The starting design was an antibody Fv directed at the flagellar protein FliT from a Rhodocyclaceae bacterium, and it had no reliably predicted position on that target. All structures and binding effects described here were computed, and none was tested by experiment.

Target sequence: MNTLDDFEAMRGLSAGMLASARANDWERLTRLEHELANRRDALAAGPDHLAGLSRDECHRVGTIIREMQAHDHAIRQIVEPYLDSVRALLSRRARKRDLSRSYGAFAQSL

Starting design: VH: EVQLVQSGAEVKKPGESLKISCKGSGYPFFAFFIGWVRQMPGKGLEWMGMIYPYDSDARYSPSFQGQVTISADKSITTAYLQWSSLKASDTAMYYCARVLGIDSEDGHEPWGQGTLVTVSS VL: DIVMTQTPLSSPVTLGQPASISCRSSQSLYFPAFGNLLSWLQQRPGQPPRLLIYKASNRASGVPDRFSGSGAGTDFTLKISRVEAEDVGVYYCMQSGGRPWTFGGGTKVEIK

Predicted complex (target, then binder):
């Protein structure tokens, strides 16, 4: 049930998120993050996600997790300057628009 | 040795269907967008759209939405550009390219060799 | 869409003389962490486009140093310090700062 296939699928979504950020495709980035979050939640709620994996499979899962963390770091570096730019523009025009609430949800969803 | 290799030239009549291909090698194909670019005879370059091969999600430039289909088969590392009904105005050179990321530091953007499509009565 | 305006449309040049190509975007292409998302491509006759310059001023791998890019924001320039016979072709600017990505109209460099 908790198979290497689930982790490989999450790795693919994570790679797609990085590709989307690199192509400034924010709509796709957000959609893929939502799908990744859903898969993480489903895996966390289910039993046996690491039970029954061989030593080699556990090592592969660890590698996948590290790759996804590296993708997340790279995505944040791409997105953070955009958030700062938009935040500055909106604060100048909108007086204290609640930008952090809007972009905080976006940044958390990454 | 990153390569994008496109299918050969095509001569077609109006109303016929066509599917041309772009095969990538030498890099993790599923991890990068592949874009398609049209060049009409004697004209400039136009982005048609791009696809993320992992899940075959295609994104189109507005003027090409509904005019073509972009697809991919990650198992054979190939992207496709497809018409259901060709028009004479589809006569052009078509290129695929691997998209250069906004965070890129190595300046490596491979292009395919192009596929000439000629549509005439 | 971000409109890219490229001038001149044609640049006939004597061998060994400089050439200068201008590109103007309808919106700023500047990104604080990544610079100016403007590329220059070369298309030799009968060949696919080739990346020359990325992020306004960085030469791509294998591009001779006679090619240089400059500019920021909305105004960009490609210079060829000494045009050689192999430089004949059409040059395009391309923006990747906003979707959809768009090209300039092209500048034909030819030997007169």
């Amino acid at each position: 049930m908790n198979t290497l296939d689930d982790f490989e699928a999450m790795r693919g979504l994570s790679a797609g998120m990085l590709a989307s950020a690199r192509a400034n495709d924010w709509e796709r980035l957000t959609r893929l993050e939502h799908e990744l979050a859903n898969r993480r939640d489903a895996l966390a709620a289910g039993p046996d996600h690491l039970a029954g994996l061989s030593r080699d499979e556990c090592h592969r899962v660890g590698t996948i997790i590290r790759e996804m963390q590296a993708h997340d770091h790279a995505i944040r570096q791409i997105v953070e300057p955009y958030l700062d730019s938009v935040r500055a523009l909106l604060s100048r025009r909108a007086r204290k628009r609640d930008l952090s609430r809007s972009y905080g949800a976006f940044a958390q969803s990454l | 040795e990153v390569q994008l290799v496109q299918s050969g030239a095509e001569v077609k009549k109006p109303g016929e269907s066509l599917k041309i291909s772009c095969k990538g090698s030498g890099y993790p194909f599923f991890a990068f967008f592949i874009g398609w670019v049209r060049q009409m005879p004697g004209k400039g370059l136009e982005w048609m759209g791009m696809i993320y091969p992992y899940d075959s999600d295609a994104r189109y430039s507005p003027s090409f939405q509904g005019q073509v289909t972009i697809s991919a088969d990650k198992s054979i590392t190939t992207a496709y550009l497809q018409w259901s009904s060709l028009k004479a105005s589809d006569t052009a050179m078509y290129y695929c390219a691997r998209v250069l990321g906004i965070d890129s530091e190595d300046g490596h953007e491979p292009w395919g060799q192009g596929t000439l499509v000629t549509v005439s009565s | 869409d971000i409109v890219m305006t490229q001038t001149p449309l044609s640049s006939p040049v004597t061998l060994g003389q400089p050439a200068s190509i201008s590109c103007r975007s309808s919106q700023s292409l500047y990104f604080p962490a990544f610079g100016n998302l403007l590329s220059w491509l070369q298309q030799r006759p009968g060949q696919p486009p080739r990346l020359l310059i990325y992020k306004a001023s960085n030469r791509a791998s294998g591009v001779p140093d006679r090619f240089s890019g400059s500019g920021a924001g909305t105004d960009f320039t490609l210079k060829i310090s000494r045009v050689e016979a192999e430089d004949v072709g059409v040059y395009y600017c391309m923006q990747s700062g906003g979707r959809p990505w768009t090209f300039g109209g092209g500048t034909k460099v030819e030997i007169k």

Binder residues carry H: for the heavy chain or L: for the light chain, while unprefixed residues belong to the target. Numbering is sequential along each chain. Each variant was compared with its parent, the best design up to that point.

The first variant, L:p.Phe34Tyr/L:p.Arg99Tyr, was a poorer predicted binder. It added a hydroxyl in CDR-L1 and exchanged a positive charge for an aromatic ring in CDR-L3. Neither design could be placed with confidence, so contacts offered no explanation.

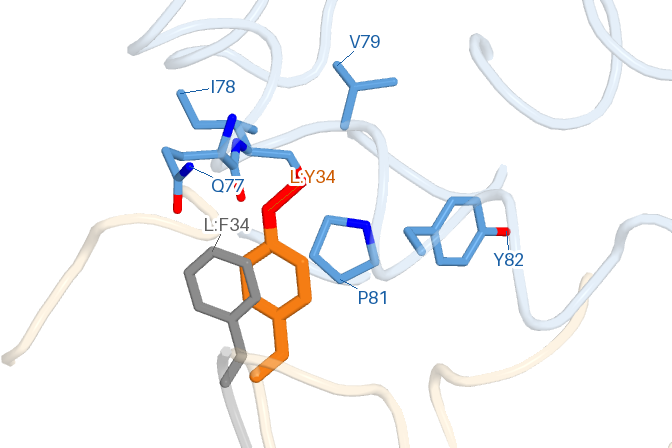
L:p.Phe34Tyr is shown with the old binder laid onto the new pose, the old side chain gray, the new one orange, and target Gln77, Ile78, Val79, Pro81 and Tyr82 blue. Dashes in these pictures mark polar contacts in a single prediction; a bond that most other predictions lack is treated as absent in the text.

H:p.Arg59Leu was disfavored by the calculation. A charged CDR-H2 side chain became hydrophobic, but the binding arrangement remained too uncertain to interpret.

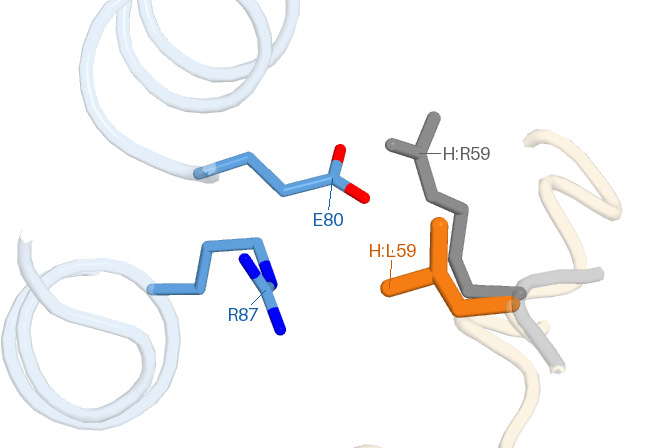
H:p.Arg59Leu appears with target Glu80 and Arg87, the old binder superimposed on the new pose.

H:p.Phe30Gln was computed to be unfavorable. Replacing this CDR-H1 ring with a neutral amide produced no dependable pose, and the starting design remained the parent.

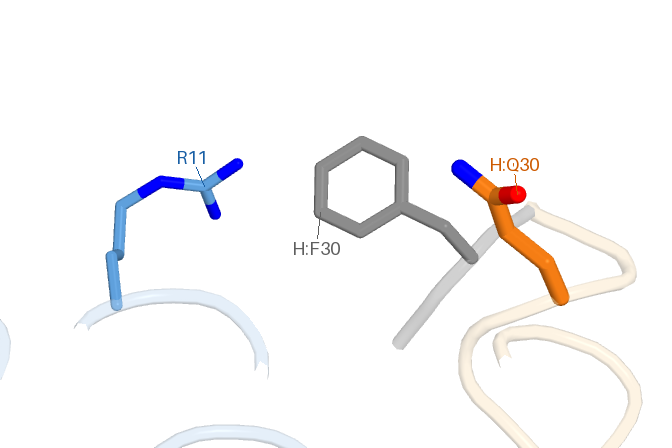
H:p.Phe30Gln is drawn with target Arg11.

H:p.Asp57Glu/L:p.Phe31Leu was expected to be a much stronger binder and became the parent. The Fv now adopted a well-defined pose. In CDR-H2, H:Glu57 lay against Arg28 and formed salt bridges with Arg28 and Arg31, while L:Leu31 in CDR-L1 rested on Pro81 and Tyr82. Glutamate reaches one methylene farther than aspartate, which may have helped it engage both arginines, and leucine suits the nonpolar faces of proline and tyrosine. Because the substitutions arrived together, neither could be credited alone.

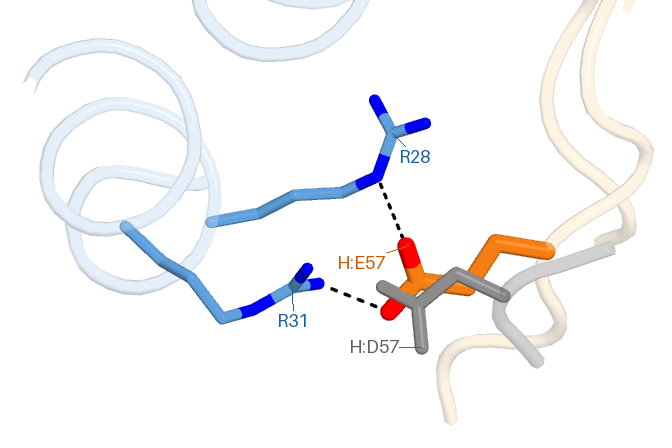
H:p.Asp57Glu is shown with target Arg28 and Arg31.

H:p.Ile102Asp/H:p.Asp103Gln was expected to reduce affinity sharply. In the parent's CDR-H3, H:Ile102 touched Arg22 and Ile78 and shared a main-chain hydrogen bond with Arg22, while H:Asp103 formed a salt bridge with the same arginine. The variant had no reliable pose, plausibly because it gave up a hydrophobic contact and a charge pair at once.

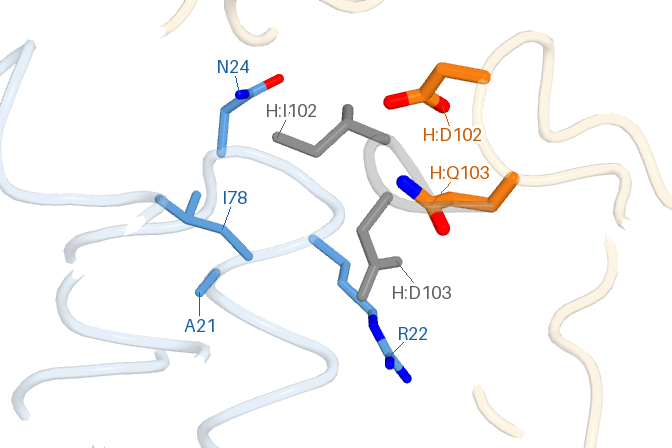
H:p.Ile102Asp/H:p.Asp103Gln is laid onto the parent's pose beside target Ala21, Arg22, Asn24 and Ile78.

L:p.Trp101Ser was favored by the calculation and carried forward. The CDR-L3 tryptophan had leaned on Ala23 and hydrogen-bonded to Asn24, whereas serine made no lasting target contact. The pose shifted, however: H:Ala31 gained a backbone hydrogen bond to Arg22, H:Phe32 met Arg22, and H:Tyr54 reached Gly12. Meanwhile H:Phe33 and H:Pro53 left Ala19, and H:Glu57 lost its packing against Arg28. Removing a bulky ring may have let the heavy chain settle better, a reminder that a residue can make contacts and still be worth replacing.

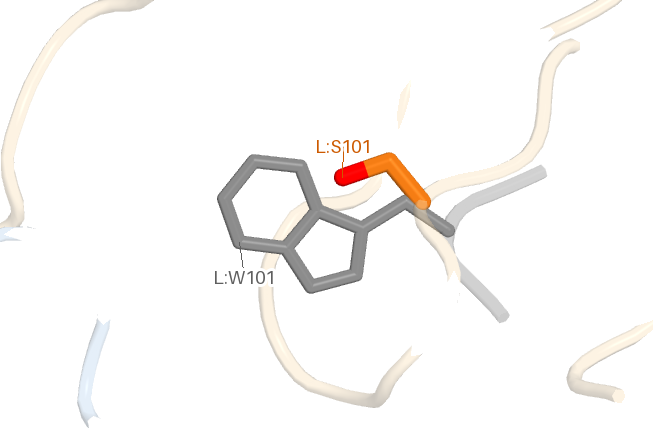
L:p.Trp101Ser is shown with the old binder laid onto the new pose and no target residue near enough to draw.

H:p.Phe30Glu was expected to enhance affinity and was kept in the parent. Phenylalanine had only grazed Arg11, Ala15, Gly16 and Ala19, but glutamate formed a salt bridge with Arg11. Elsewhere, H:Tyr54 gained contact with Gly16, and H:Glu57 lay against Arg28 again. Since neutral glutamine had been disfavored here, the charge probably mattered, although that comparison involved a different parent.

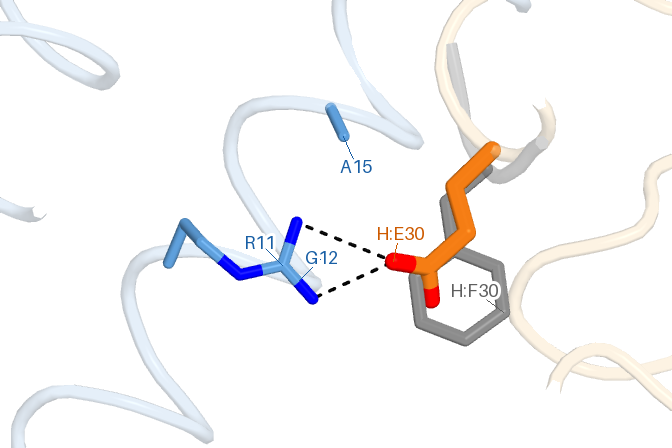
H:p.Phe30Glu appears with target Arg11, Gly12 and Ala15.

H:p.Tyr52Val gave a far poorer predicted binder. This CDR-H2 tyrosine had spanned Ala19, Ser20, Ala23, Asp25 and Arg28 and hydrogen-bonded to Asp25, while valine reached only Ala19 and Arg28. H:Phe33 traded Arg22 for Ala19, and H:Arg59 gained a salt bridge with Glu27, but these adjustments apparently could not replace the broad ring and its hydroxyl.

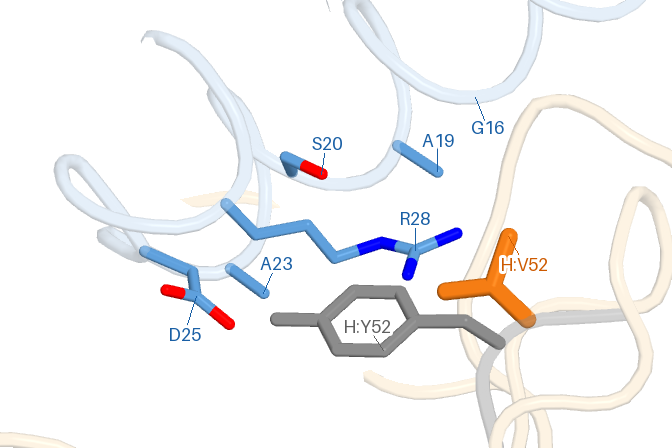
H:p.Tyr52Val is drawn among target Gly16, Ala19, Ser20, Ala23, Asp25 and Arg28.

The calculation strongly disfavored H:p.Arg59Tyr. Arginine had formed a salt bridge with Asp25, despite lying near the like charge of Arg31, and with tyrosine the pose became uncertain. Together with the earlier leucine result, this suggested that the positive charge was worth keeping even at the cost of some repulsion.

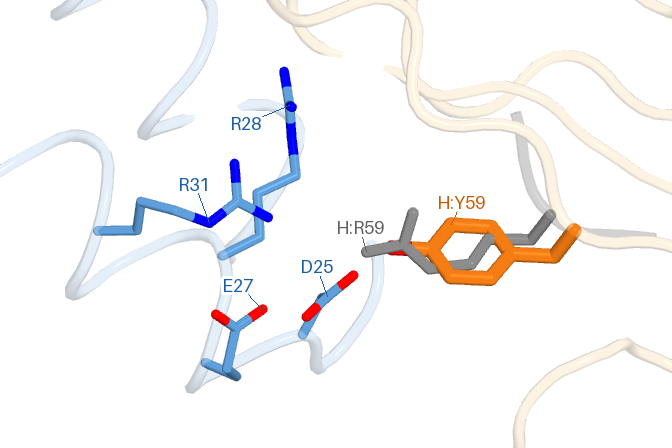
H:p.Arg59Tyr is laid onto the parent's pose with target Asp25, Glu27, Arg28 and Arg31.

H:p.Tyr54Phe was computed to be about neutral and was not adopted. Both rings covered Gly12, Leu13 and Gly16, so the hydroxyl seemed dispensable at this CDR-H2 position.

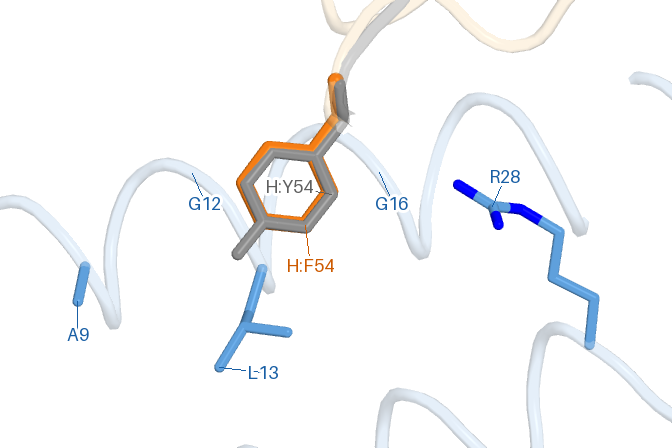
H:p.Tyr54Phe is shown with target Ala9, Gly12, Leu13, Gly16 and Arg28.

H:p.Ile102Leu was expected to leave affinity essentially unchanged, and isoleucine stayed. Leucine lost the packing against Arg22 but preserved the main-chain hydrogen bond to it, along with contacts to Asn24 and Ile78. Either aliphatic shape appeared to serve.

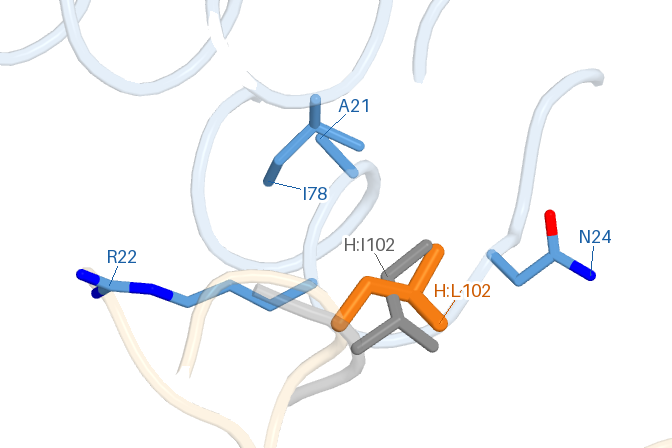
H:p.Ile102Leu appears with target Ala21, Arg22, Asn24 and Ile78.

H:p.Phe32Tyr was a comparable predicted binder and did not replace the parent. Either CDR-H1 ring rested against Arg22, and the added hydroxyl found no steady target partner.

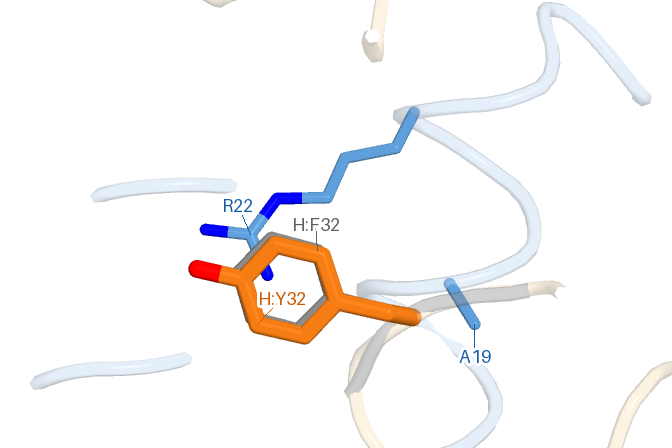
H:p.Phe32Tyr is drawn with target Ala19 and Arg22.

H:p.Ile102Tyr was computed to be highly unfavorable. Isoleucine had fitted among Arg22, Asn24 and Ile78, whereas the variant could not be placed reliably. Given that leucine was tolerated, tyrosine was probably too large or too polar for a spot where the two backbones met.

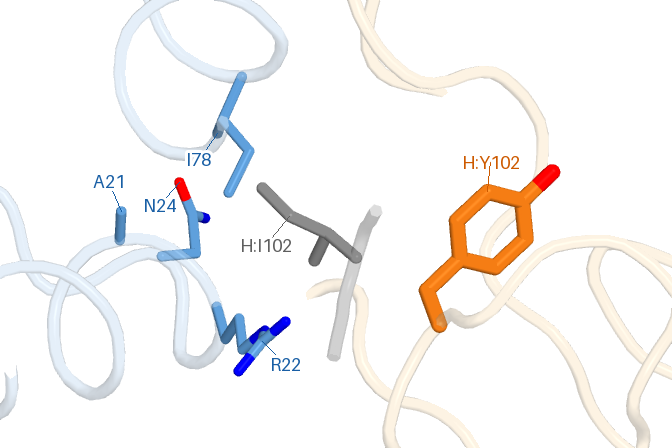
H:p.Ile102Tyr is superimposed on the parent's pose with target Ala21, Arg22, Asn24 and Ile78.

H:p.Phe32Tyr/L:p.Arg99Leu was expected to be a weaker binder. H:Tyr32 kept its contact with Arg22 and this time added a hydrogen bond, but L:Leu99 lost the arginine's contact with Asp25, and H:Phe33 moved off Arg22. Because the heavy-chain substitution alone had been neutral, the cost likely came from removing L:Arg99 beside an acidic target residue.

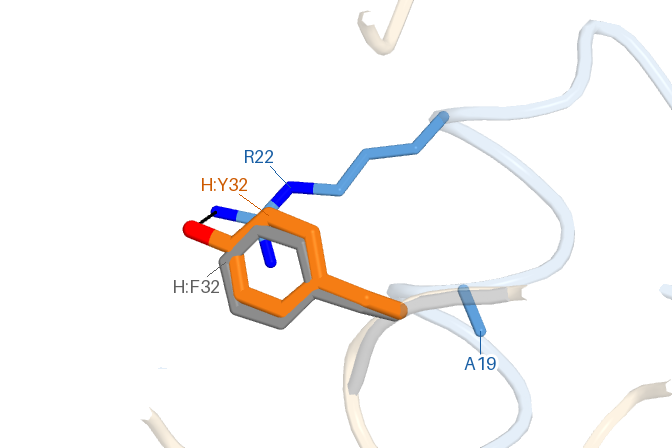
The H:p.Phe32Tyr substitution of the paired variant is shown with target Ala19 and Arg22.

H:p.Ala31Glu/H:p.Tyr54Gly was disfavored by the calculation. In CDR-H1, alanine had touched Leu18 and hydrogen-bonded through its backbone to Arg22, whereas glutamate merely brushed Ala19. H:Gly54 kept none of the ring's contacts. The Arg11 salt bridge disappeared, and H:Phe32 and H:Phe33 left Arg22, although H:Phe33 and H:Tyr52 found new contacts. This variant alone could not apportion the loss.

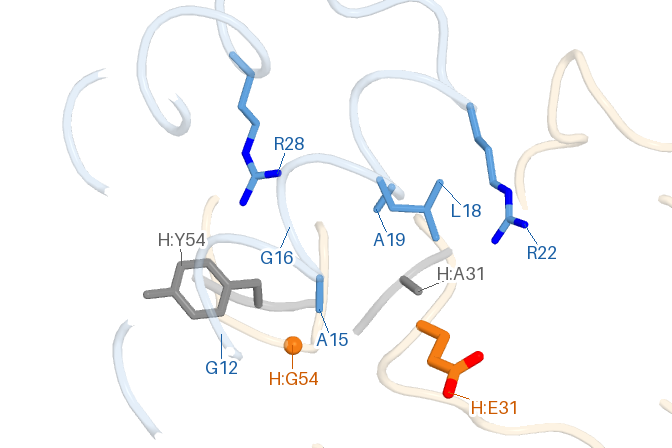
H:p.Ala31Glu/H:p.Tyr54Gly appears with target Gly12, Ala15, Gly16, Leu18, Ala19, Arg22 and Arg28.

On its own, H:p.Tyr54Gly was expected to reduce affinity greatly. The position lost Gly12, Leu13 and Gly16, H:Glu30 lost Arg11, and H:Ala31 lost Leu18 and Arg22, despite new packing by H:Phe33 and H:Tyr52. Glycines leave a flat patch on a helix, and a ring lying there may have steadied the neighboring contacts. The contacts did not explain why the penalty was milder alongside H:p.Ala31Glu.

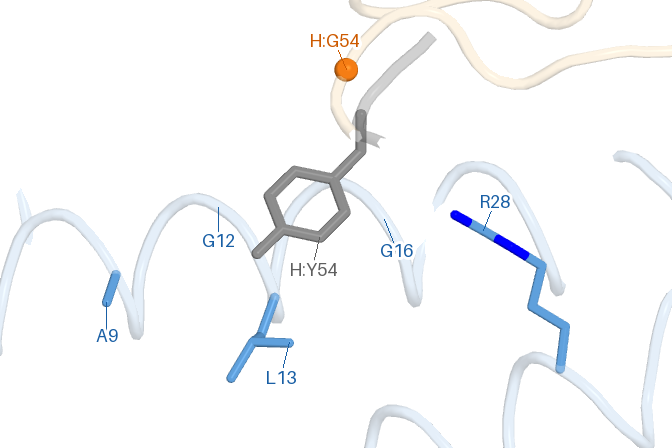
H:p.Tyr54Gly is drawn with target Ala9, Gly12, Leu13, Gly16 and Arg28.

H:p.Asp55Trp was a much poorer predicted binder. The CDR-H2 aspartate's salt bridge with Arg28 gave way to tryptophan contacts with Gly12 and Leu13. H:Tyr52 slid from Ser20 and Ala23 toward Ala15, and H:Phe33 exchanged Arg22 for Ala19 and Arg28. The added hydrophobic surface seemingly could not offset a lost charge pair and displaced neighbors.

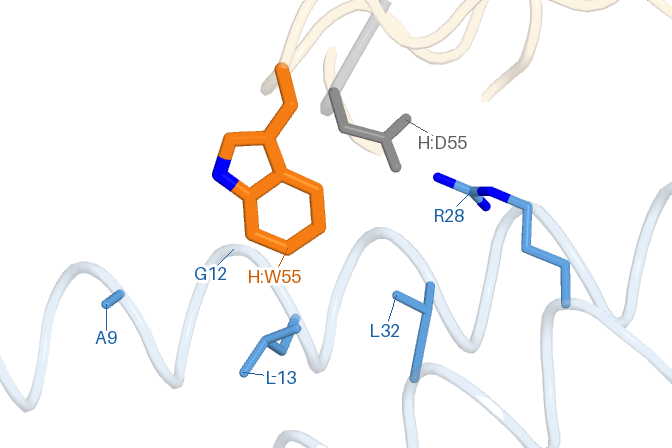
H:p.Asp55Trp is shown with target Ala9, Gly12, Leu13, Arg28 and Leu32.

The best design overall carried H:p.Phe30Glu/H:p.Asp57Glu/L:p.Phe31Leu/L:p.Trp101Ser. It had a confidently modeled interface and was expected to be a far stronger binder than the start.

Final design: VH: EVQLVQSGAEVKKPGESLKISCKGSGYPFEAFFIGWVRQMPGKGLEWMGMIYPYDSEARYSPSFQGQVTISADKSITTAYLQWSSLKASDTAMYYCARVLGIDSEDGHEPWGQGTLVTVSS VL: DIVMTQTPLSSPVTLGQPASISCRSSQSLYLPAFGNLLSWLQQRPGQPPRLLIYKASNRASGVPDRFSGSGAGTDFTLKISRVEAEDVGVYYCMQSGGRPSTFGGGTKVEIK

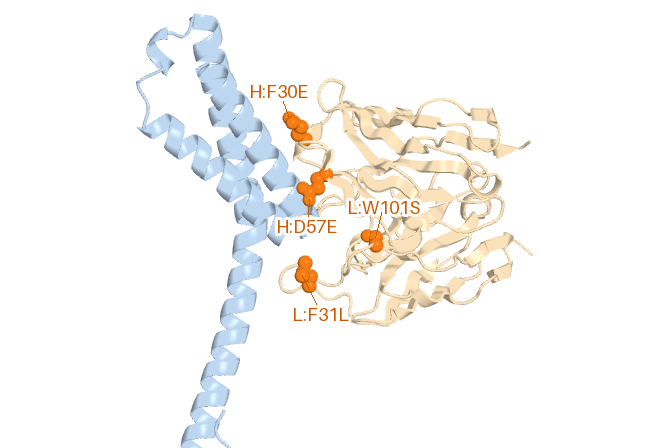
The final complex is shown with the target pale blue, the binder pale orange, and side chains that differ from the start as orange spheres.

The predictions favored a binder that met this target's arginines with acidic side chains: H:Glu30 for Arg11, H:Asp103 for Arg22, H:Asp55 for Arg28, and H:Glu57 for Arg28 and Arg31. Near Asp25 they favored keeping H:Arg59 and L:Arg99. The small residues along the helix suited aromatic rings, with tyrosine at H:52 and tyrosine or phenylalanine at H:54.

Around Arg22, the preferred arrangement included a small H:Ala31, rings at H:32 and H:33, and isoleucine or leucine at H:102. L:Leu31 through L:Phe34 covered Ile78, Pro81 and Tyr82 with nonpolar side chains, and serine was preferred to tryptophan at L:101. The calculations argued against removing the rings at H:52 and H:54, putting tyrosine at H:102, or trading the salt bridges at H:55 and H:59 for aromatic bulk.